Designing an antibody against a DUF695 domain-containing protein

The target is a DUF695 domain-containing protein from Sphingomonadaceae: MGFFDWFKRRVQPPAEAAPPPAPEVLEPDTPWRVGCGDDDVWMIDPEGVRRSVALADLFAIAIEASDTGTAGLDVWWLFYGEDEDLAFSAPLGAAGQAAMVARLSTLPGFRHDRLAEATESSDVDTFVLWQRPFD

The starting antibody Fv, with heavy (HC) and light (LC) chains each numbered sequentially: VH: EVQLLQSGAELVRPGALVKLSCKASGFTFTRSRIHWVKQRPEQGLEWFGWILPRNGKTIYDPKFQGKASITADTSSNTAYLQLSSLTSEDTAVYYCAGSGGFLGGADYWGQGTSVTVSS VL: DVLMTQTPLSLPVSLGDQASISCRSSQSLLQEPGLNFFEWYLQKPGQSPKLLIYKISRRYSGVPDRFSGSGSGTDFTLKISRVEAEDLGVYYCFQGMENPATFGGGTKLEIK

Structure prediction before any mutation:
Amino acid sequence: MGFFDWFKRRVQPPAEAAPPPAPEVLEPDTPWRVGCGDDDVWMIDPEGVRRSVALADLFAIAIEASDTGTAGLDVWWLFYGEDEDLAFSAPLGAAGQAAMVARLSTLPGFRHDRLAEATESSDVDTFVLWQRPFD
Amino acid sequence: EVQLLQSGAELVRPGALVKLSCKASGFTFTRSRIHWVKQRPEQGLEWFGWILPRNGKTIYDPKFQGKASITADTSSNTAYLQLSSLTSEDTAVYYCAGSGGFLGGADYWGQGTSVTVSS
Amino acid sequence: DVLMTQTPLSLPVSLGDQASISCRSSQSLLQEPGLNFFEWYLQKPGQSPKLLIYKISRRYSGVPDRFSGSGSGTDFTLKISRVEAEDLGVYYCFQGMENPATFGGGTKLEIK
Repeated sequence: MGFFDWFKRRVQPPAEAAPPPAPEVLEPDTPWRVGCGDDDVWMIDPEGVRRSVALADLFAIAIEASDTGTAGLDVWWLFYGEDEDLAFSAPLGAAGQAAMVARLSTLPGFRHDRLAEATESSDVDTFVLWQRPFD
Repeated sequence: EVQLLQSGAELVRPGALVKLSCKASGFTFTRSRIHWVKQRPEQGLEWFGWILPRNGKTIYDPKFQGKASITADTSSNTAYLQLSSLTSEDTAVYYCAGSGGFLGGADYWGQGTSVTVSS
Repeated sequence: DVLMTQTPLSLPVSLGDQASISCRSSQSLLQEPGLNFFEWYLQKPGQSPKLLIYKISRRYSGVPDRFSGSGSGTDFTLKISRVEAEDLGVYYCFQGMENPATFGGGTKLEIK
């Protein structure tokens, strides 16, 4: 994906999620949550907004680290969906991450080594963990 | 080896229509967005829009959405830019550009096609 | 449209000098994870543009480490720590964060 790739974020409604199963009741100031069910991967942000992408539409999974010049990295999961667009992001370490990773680890070609690199990195980088095979 | 090969120079009259081509090789055409960029002398670079060949989806700069039509033919790995109602302001070099990598780790430009609109 | 204003328009240097090129956007380019499509290009005479920096600060493959990019909000900078002859040409900043995508007007790097 080159330099022309992102216009869609301004056009798409940011709060509108795919119709979920029965929504959970959300508390104010809740942590970021992530998960992966049978058919989708999803996140819920601190404001209670749920976003998801169907596993059938999932194009790629990456982790992106940005460095603000301090010891604290700003590190995010990136989930790319249909049309290779970013469907949603969530911070590394979000609640439910371990279960989500266990499920995503079963995807053929998932890069466990890149996940390990991303969790230990002190550098600005983007770590592609999985990309849908060509066909 | 990734390559974008553009069609040859065009000399056309005002009011005419021209269709420029951009043939891709060495990467998966259907998963690369193909962009079109105009360069007039001394006026820099101007983006027209892109197409995703896999599904034919296009995005245009609204200023060019009557002037330009972007299409793709996946059977020939070729993207097209059609320009209509040509005027002297359309005299320029036109580039196609694409990415072989989903995160922008690769970026490829055609060699450019010169279009001259002469009265 | 987001107007991208580059300064200076022309930057005469001696080889070995440090060079700094500024790009200012007419509105804040909000940085979001995975969506920071701000780039720098070099176009040498008679050639197509070539990508140097993407996602604000990341060097494209094969670009020497003397090139660095930085910035946020409305103010972005490209630096060349020691200018070499192959660095001469016109530099363009680019944003793909707002429709339409726009380029800066260009900065010509040339020998004094």

The structures and binding effects described here, however plausible, are computed predictions rather than measurements.

1. HC R31 in CDR-H1 rests against target F134, and HC L103 in CDR-H3 against target Y80, T126 and V128. What happens with the substitutions HC R31->K and L103->K? Prediction: the mutant ranks far worse, with no reliable bound structure, and the parent sequence stays. Position 31 keeps its charge, so the likelier problem is placing lysine against a largely nonpolar patch.

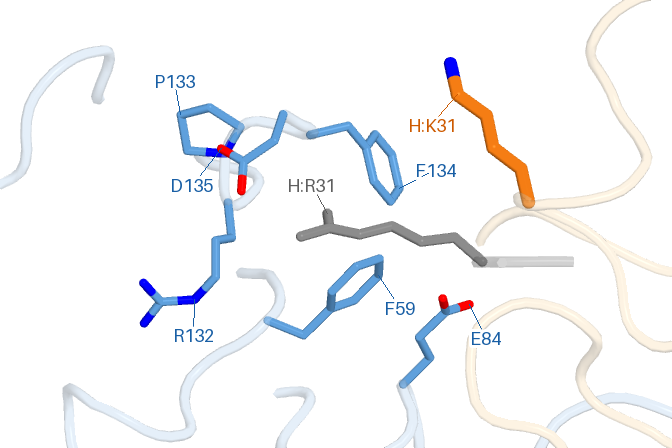
HC R31->K near target F59 and F134, with the old side chain gray, the new one orange and target residues blue. Each close-up shows one of several predicted models, with close polar atoms joined by dashes; the description keeps to bonds found in a majority of the models.

2. The same two residues are in play, along with HC G101, which has no lasting contact. How does HC R31->S, G101->N and L103->F compare? Prediction: binding is stronger in the model, and this becomes the parent sequence. The antibody repositions, with HC S31 still against target F134 and HC N101 grazing target M1. HC F103 covers target T126 and V128 but not Y80. A ring may suit this patch, though the credit could lie with any of the substitutions.

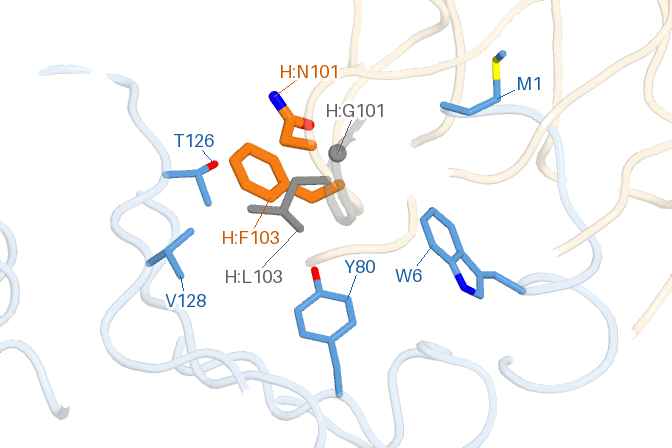
HC L103->F and G101->N with target M1, Y80, T126 and V128.

3. In CDR-L1, LC L30 grazes target R10 and LC L35 lies against target L86, while LC E98 in CDR-L3 has no regular partner. What do LC L30->W, L35->Y and E98->V do? Prediction: the calculation disfavors them, and they are dropped. In an altered orientation, LC W30 meets target W6, and LC Y35 adds a hydrogen bond to the target L86 backbone. HC R33 and R54 also gain hydrogen bonds to the target backbone. These added contacts leave the decline unexplained.

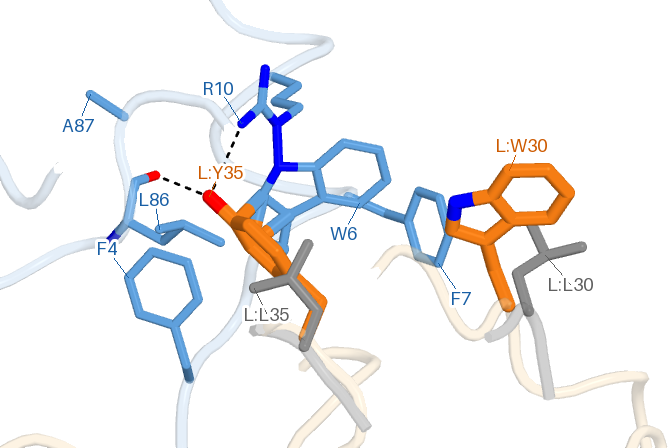
LC L35->Y and L30->W with target W6, R10 and L86.

4. HC L52 in CDR-H2 lies along target D83 and E84. HC F102 contacts target F59, A60, Y80, V128 and Q131, and HC F103 covers target T126 and V128. What follows from HC L52->A, F102->W and F103->N? Prediction: the mutant ranks far below the parent sequence, which is kept. No dependable complex emerges. Alanine offers less surface, tryptophan may crowd its site, and asparagine, like lysine earlier, makes position 103 polar.

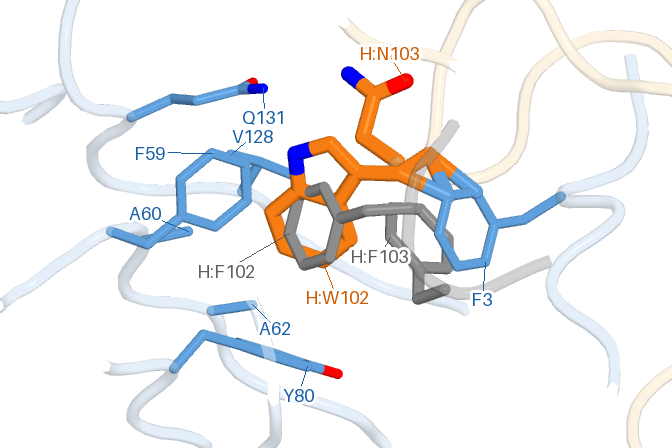
HC F102->W and F103->N with target F59, A60, Y80 and V128.

5. HC F102 has those same partners, HC G105 brushes target G2, and LC E32 has no persistent contact. How do HC F102->A, HC G105->S and LC E32->S fare? Prediction: they are strongly disfavored and discarded, and the binding arrangement is uncertain. Removing a ring that contacts so much nonpolar surface is the most plausible cause.

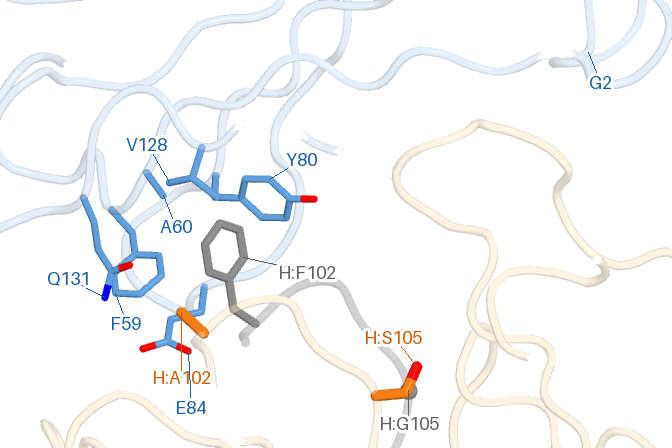
HC F102->A and G105->S with target G2, F59, Y80 and V128.

6. HC K57 in CDR-H2 forms salt bridges with target D83 and D85. LC F37 touches target G2 and W6, and LC F94 touches target F3. What if HC K57->L, LC F37->L and LC F94->L are combined? Prediction: modelled binding is much weaker, with no credible placement of the antibody, so the parent sequence stands. Leucine cannot pair with the aspartates, a likely cost, although the lost rings may also matter.

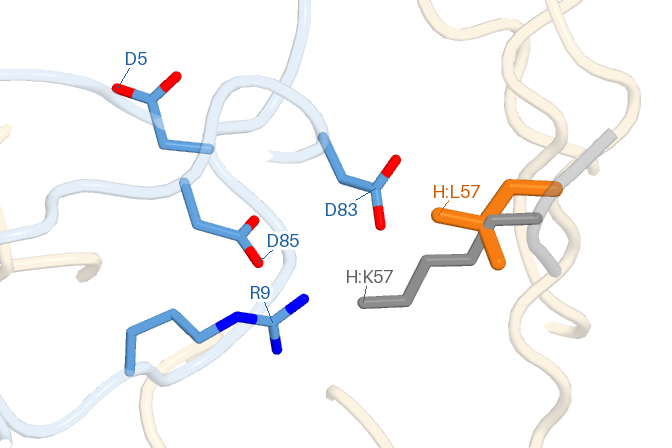
HC K57->L beside target D83 and D85.

7. LC L30 grazes target R10, LC G96 in CDR-L3 skims target G2, F3 and F4, and LC E98 has no partner. What comes of LC L30->Q, G96->W and E98->I? Prediction: the mutant ranks far worse and is set aside. None of the new side chains holds a contact. The antibody moves, and HC R33 loses its salt bridge to target D85 and its hydrogen bond to the target D83 backbone. Tryptophan in place of glycine may disturb how the chains sit, with effects reaching the heavy chain.

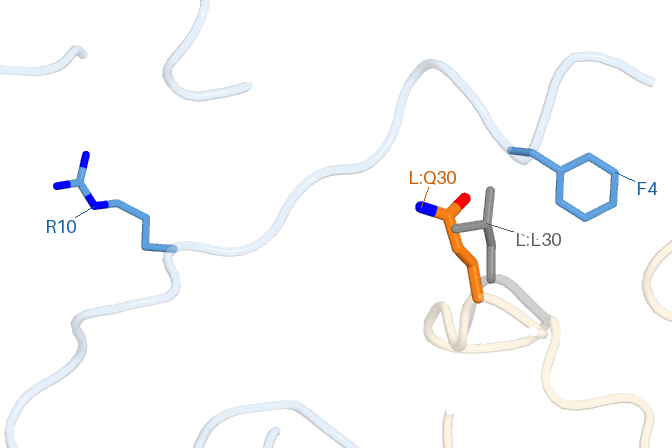
LC L30->Q near target F4 and R10.

8. HC S31 touches target F134, as does HC R54, which also forms a salt bridge with target E84. LC F94 contacts target F3. How does the calculation treat HC S31->R, HC R54->L and LC F94->L? Prediction: it strongly disfavors them, leaving the parent sequence unchanged. HC R31 reaches target F59 and F134, and LC L94 finds target W6, but HC L54 loses contact. In the rearranged complex, HC R33 approaches the like-charged target K8, HC F102 leaves target V128 and Q131, and HC F103 leaves target T126. Losing the salt bridge and loosening CDR-H3 probably outweigh the gains.

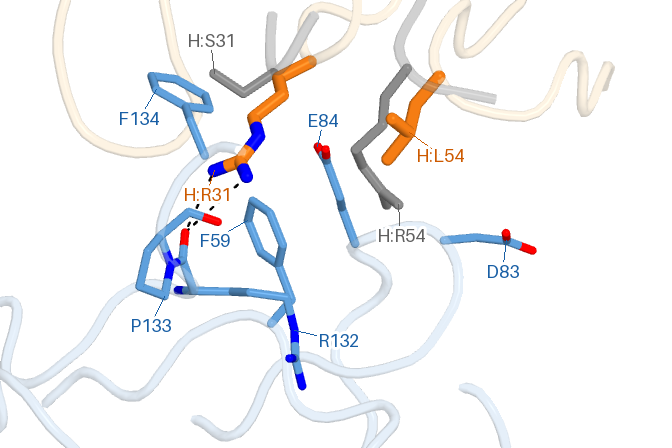
HC S31->R and R54->L with target F59, E84 and F134.

9. In CDR-L1, LC E32 has no regular partner, LC L35 lies against target L86, and LC F37 touches target G2 and W6. What is the effect of LC E32->V, L35->N and F37->I? Prediction: the mutant ranks better and becomes the parent sequence. LC V32 brushes target L86 and S89, LC N35 only grazes L86, and LC I37 makes no lasting contact. As the antibody resettles, HC F103 gains target A62 and Y80, while HC F102 trades target A60, V128 and Q131 for E84. The benefit may be indirect, through the seating of CDR-H3, or come from removing a negative charge near an acidic target.

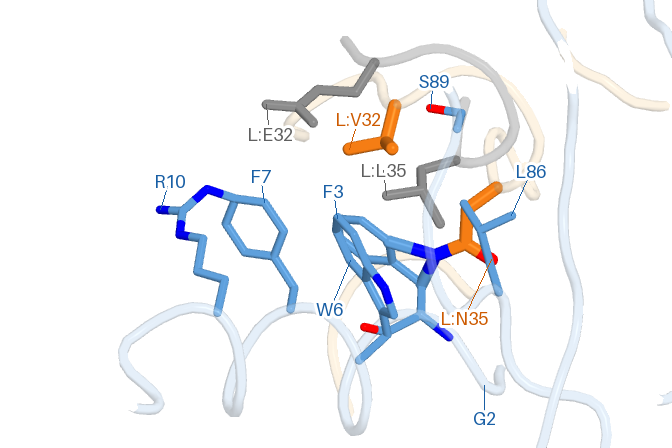
LC L35->N and E32->V with target W6, L86 and S89.

10. LC P33 in CDR-L1 rests against target W76, whereas LC P100 in CDR-L3 has no consistent contact. What happens with LC P33->H and P100->N? Prediction: binding is far weaker by the calculation, which finds no trustworthy complex, and both prolines stay. Proline fits well against aromatic rings and restrains the backbone, so both contact and loop shape may suffer.

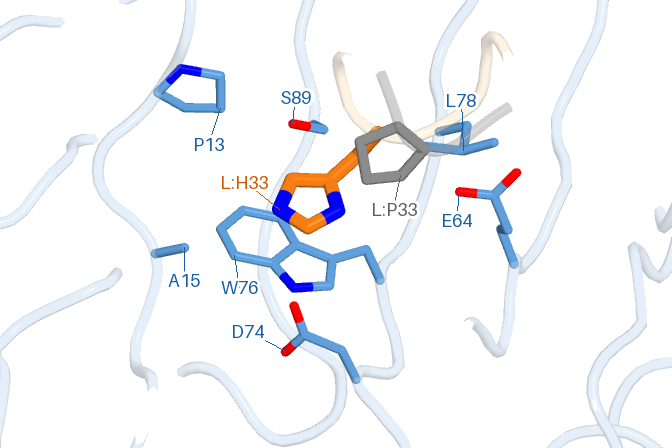
LC P33->H with target W76, L78 and S89.

11. HC W50 in CDR-H2 has no regular target partner, HC R54 engages target E84 and F134, and the LC G34 backbone hydrogen-bonds to target Y80. How do HC W50->F, HC R54->K and LC G34->A compare? Prediction: these conservative substitutions rank far worse and are not kept. No convincing bound structure is found. Lysine may lack arginine's reach and flat end group, or alanine may disturb a backbone shape that glycine permits.

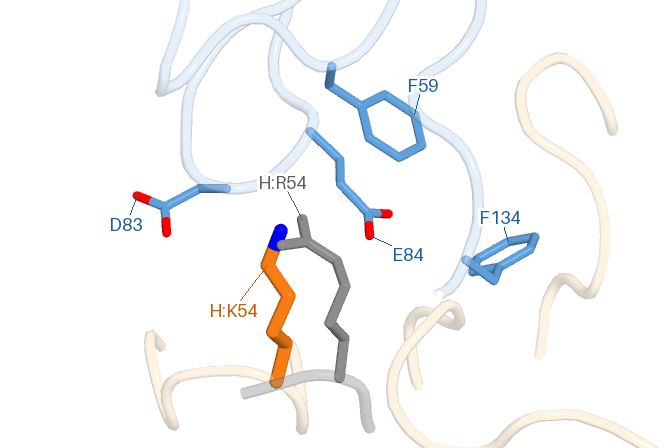
HC R54->K with target D83, E84 and F134.

12. HC L52 lies along target D83 and E84, while HC H35 and LC E98 have no lasting contact. What do HC H35->V, HC L52->N and LC E98->W bring? Prediction: the parent sequence is strongly favored and remains, and the mutant cannot be placed reliably. Asparagine may fit less well than leucine's nonpolar branch, though the other substitutions could disturb loop support.

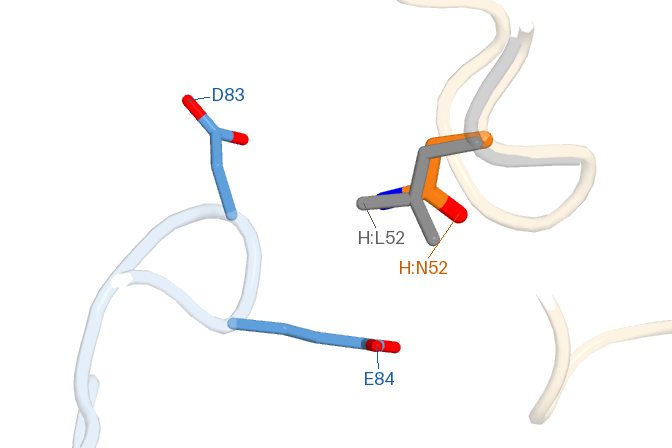
HC L52->N, laid onto the earlier design's pose, with target D83 and E84.

13. HC L52 has the same partners, and neither HC I59 nor LC N99 holds a contact. What about HC L52->M, HC I59->L and LC N99->R? Prediction: the mutant ranks worse and is not carried forward. HC M52 preserves leucine's contacts, HC L59 adds none, and LC R99 forms a salt bridge with target D85. The antibody moves, bringing LC R58 against target V124 but breaking the hydrogen bond from HC N55 to target D83. The new charge pair may come at the expense of the existing fit.

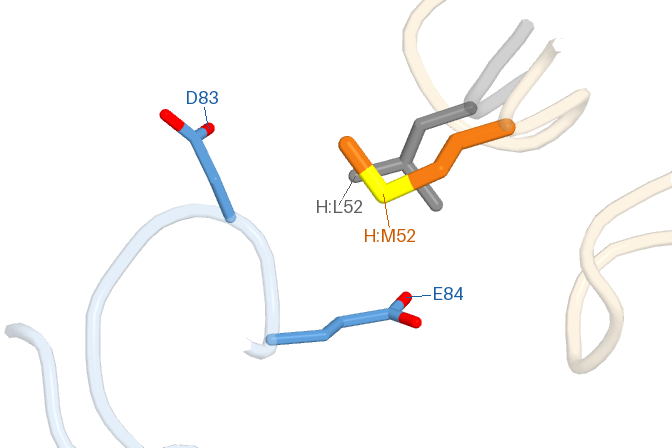
HC L52->M beside target D83 and E84.

14. Neither HC A106 in CDR-H3 nor LC L30 in CDR-L1 now holds a target contact. What results from HC A106->T and LC L30->P? Prediction: the calculation favors the pair, which enters the parent sequence. Neither new residue engages the target, yet HC T28 gains contact with target F134, and HC F103 with target A60. Both restrict backbone freedom and may help shape their loops, but the contacts do not establish this.

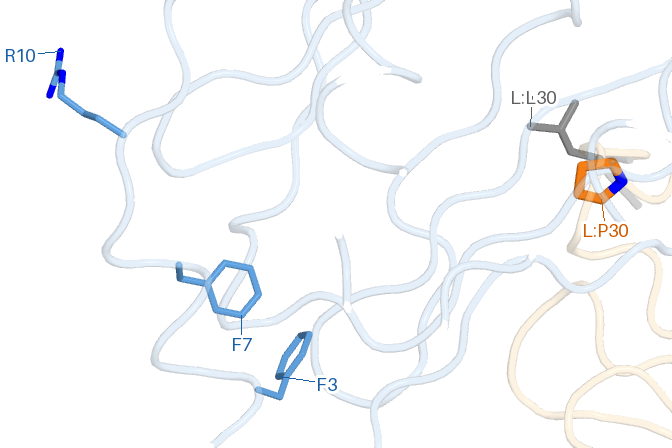
LC L30->P with target F3, F7 and R10.

15. HC L52 lies along target D83 and E84, and HC F102 against target F59, Y80 and E84. How does HC L52->Y with F102->N fare? Prediction: expected binding is much weaker, without a dependable complex, and the parent sequence is retained. Tyrosine may be too bulky, and asparagine cannot replace a ring among aromatic neighbors.

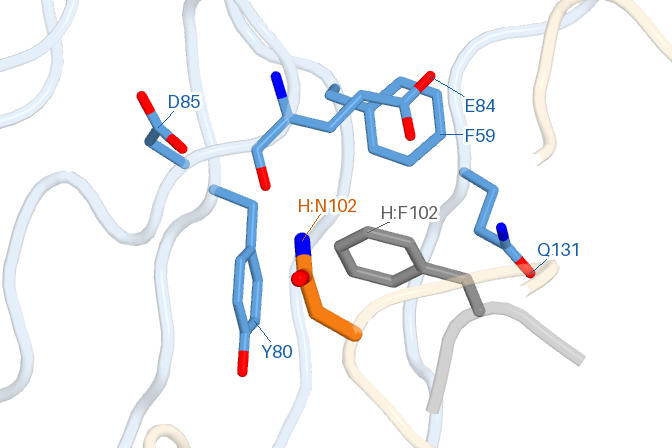
HC F102->N, laid onto the earlier design's pose, with target F59, Y80 and E84.

The best design is mutant 14, which ranks far better than the start and has a confidently predicted interface. It carries HC R31->S, G101->N, L103->F and A106->T, with LC L30->P, E32->V, L35->N and F37->I.

Its sequence is: VH: EVQLLQSGAELVRPGALVKLSCKASGFTFTSSRIHWVKQRPEQGLEWFGWILPRNGKTIYDPKFQGKASITADTSSNTAYLQLSSLTSEDTAVYYCAGSGNFFGGTDYWGQGTSVTVSS VL: DVLMTQTPLSLPVSLGDQASISCRSSQSLPQVPGNNIFEWYLQKPGQSPKLLIYKISRRYSGVPDRFSGSGSGTDFTLKISRVEAEDLGVYYCFQGMENPATFGGGTKLEIK

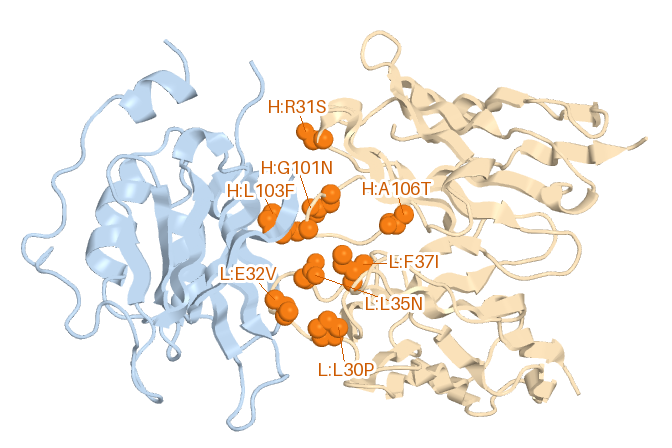
The final complex, with the target pale blue, the binder pale orange and side chains that differ from the start as orange spheres.

The predictions favor phenylalanines at HC 102 and 103, covering the target's strand surface around F59, A60, A62, Y80, T126 and V128. They also favor basic residues facing the acidic stretch: HC R33, R54 and K57 pair with target D83, E84 and D85, supported by leucine at HC 52 and a hydrogen bond from HC N55. Small HC T28 and S31 meet target F134. LC P33 rests against target W76, and the LC G34 backbone bonds to target Y80. LC K55 and R58 pair with target E64, although neither is varied here.

Since substitutions always come in groups, individual preferences remain inferences. The calculation disfavors mutants that put polar residues at HC 102 or 103, resize HC 102, replace HC L52 or R54, remove the HC K57 charge, or alter LC P33 or G34. Extra contacts alone are no guide, and those to the target's N-terminal tail are absent from the final interface. The favored changes around the edges appear to help by letting the aromatic center and its surrounding salt bridges sit well together.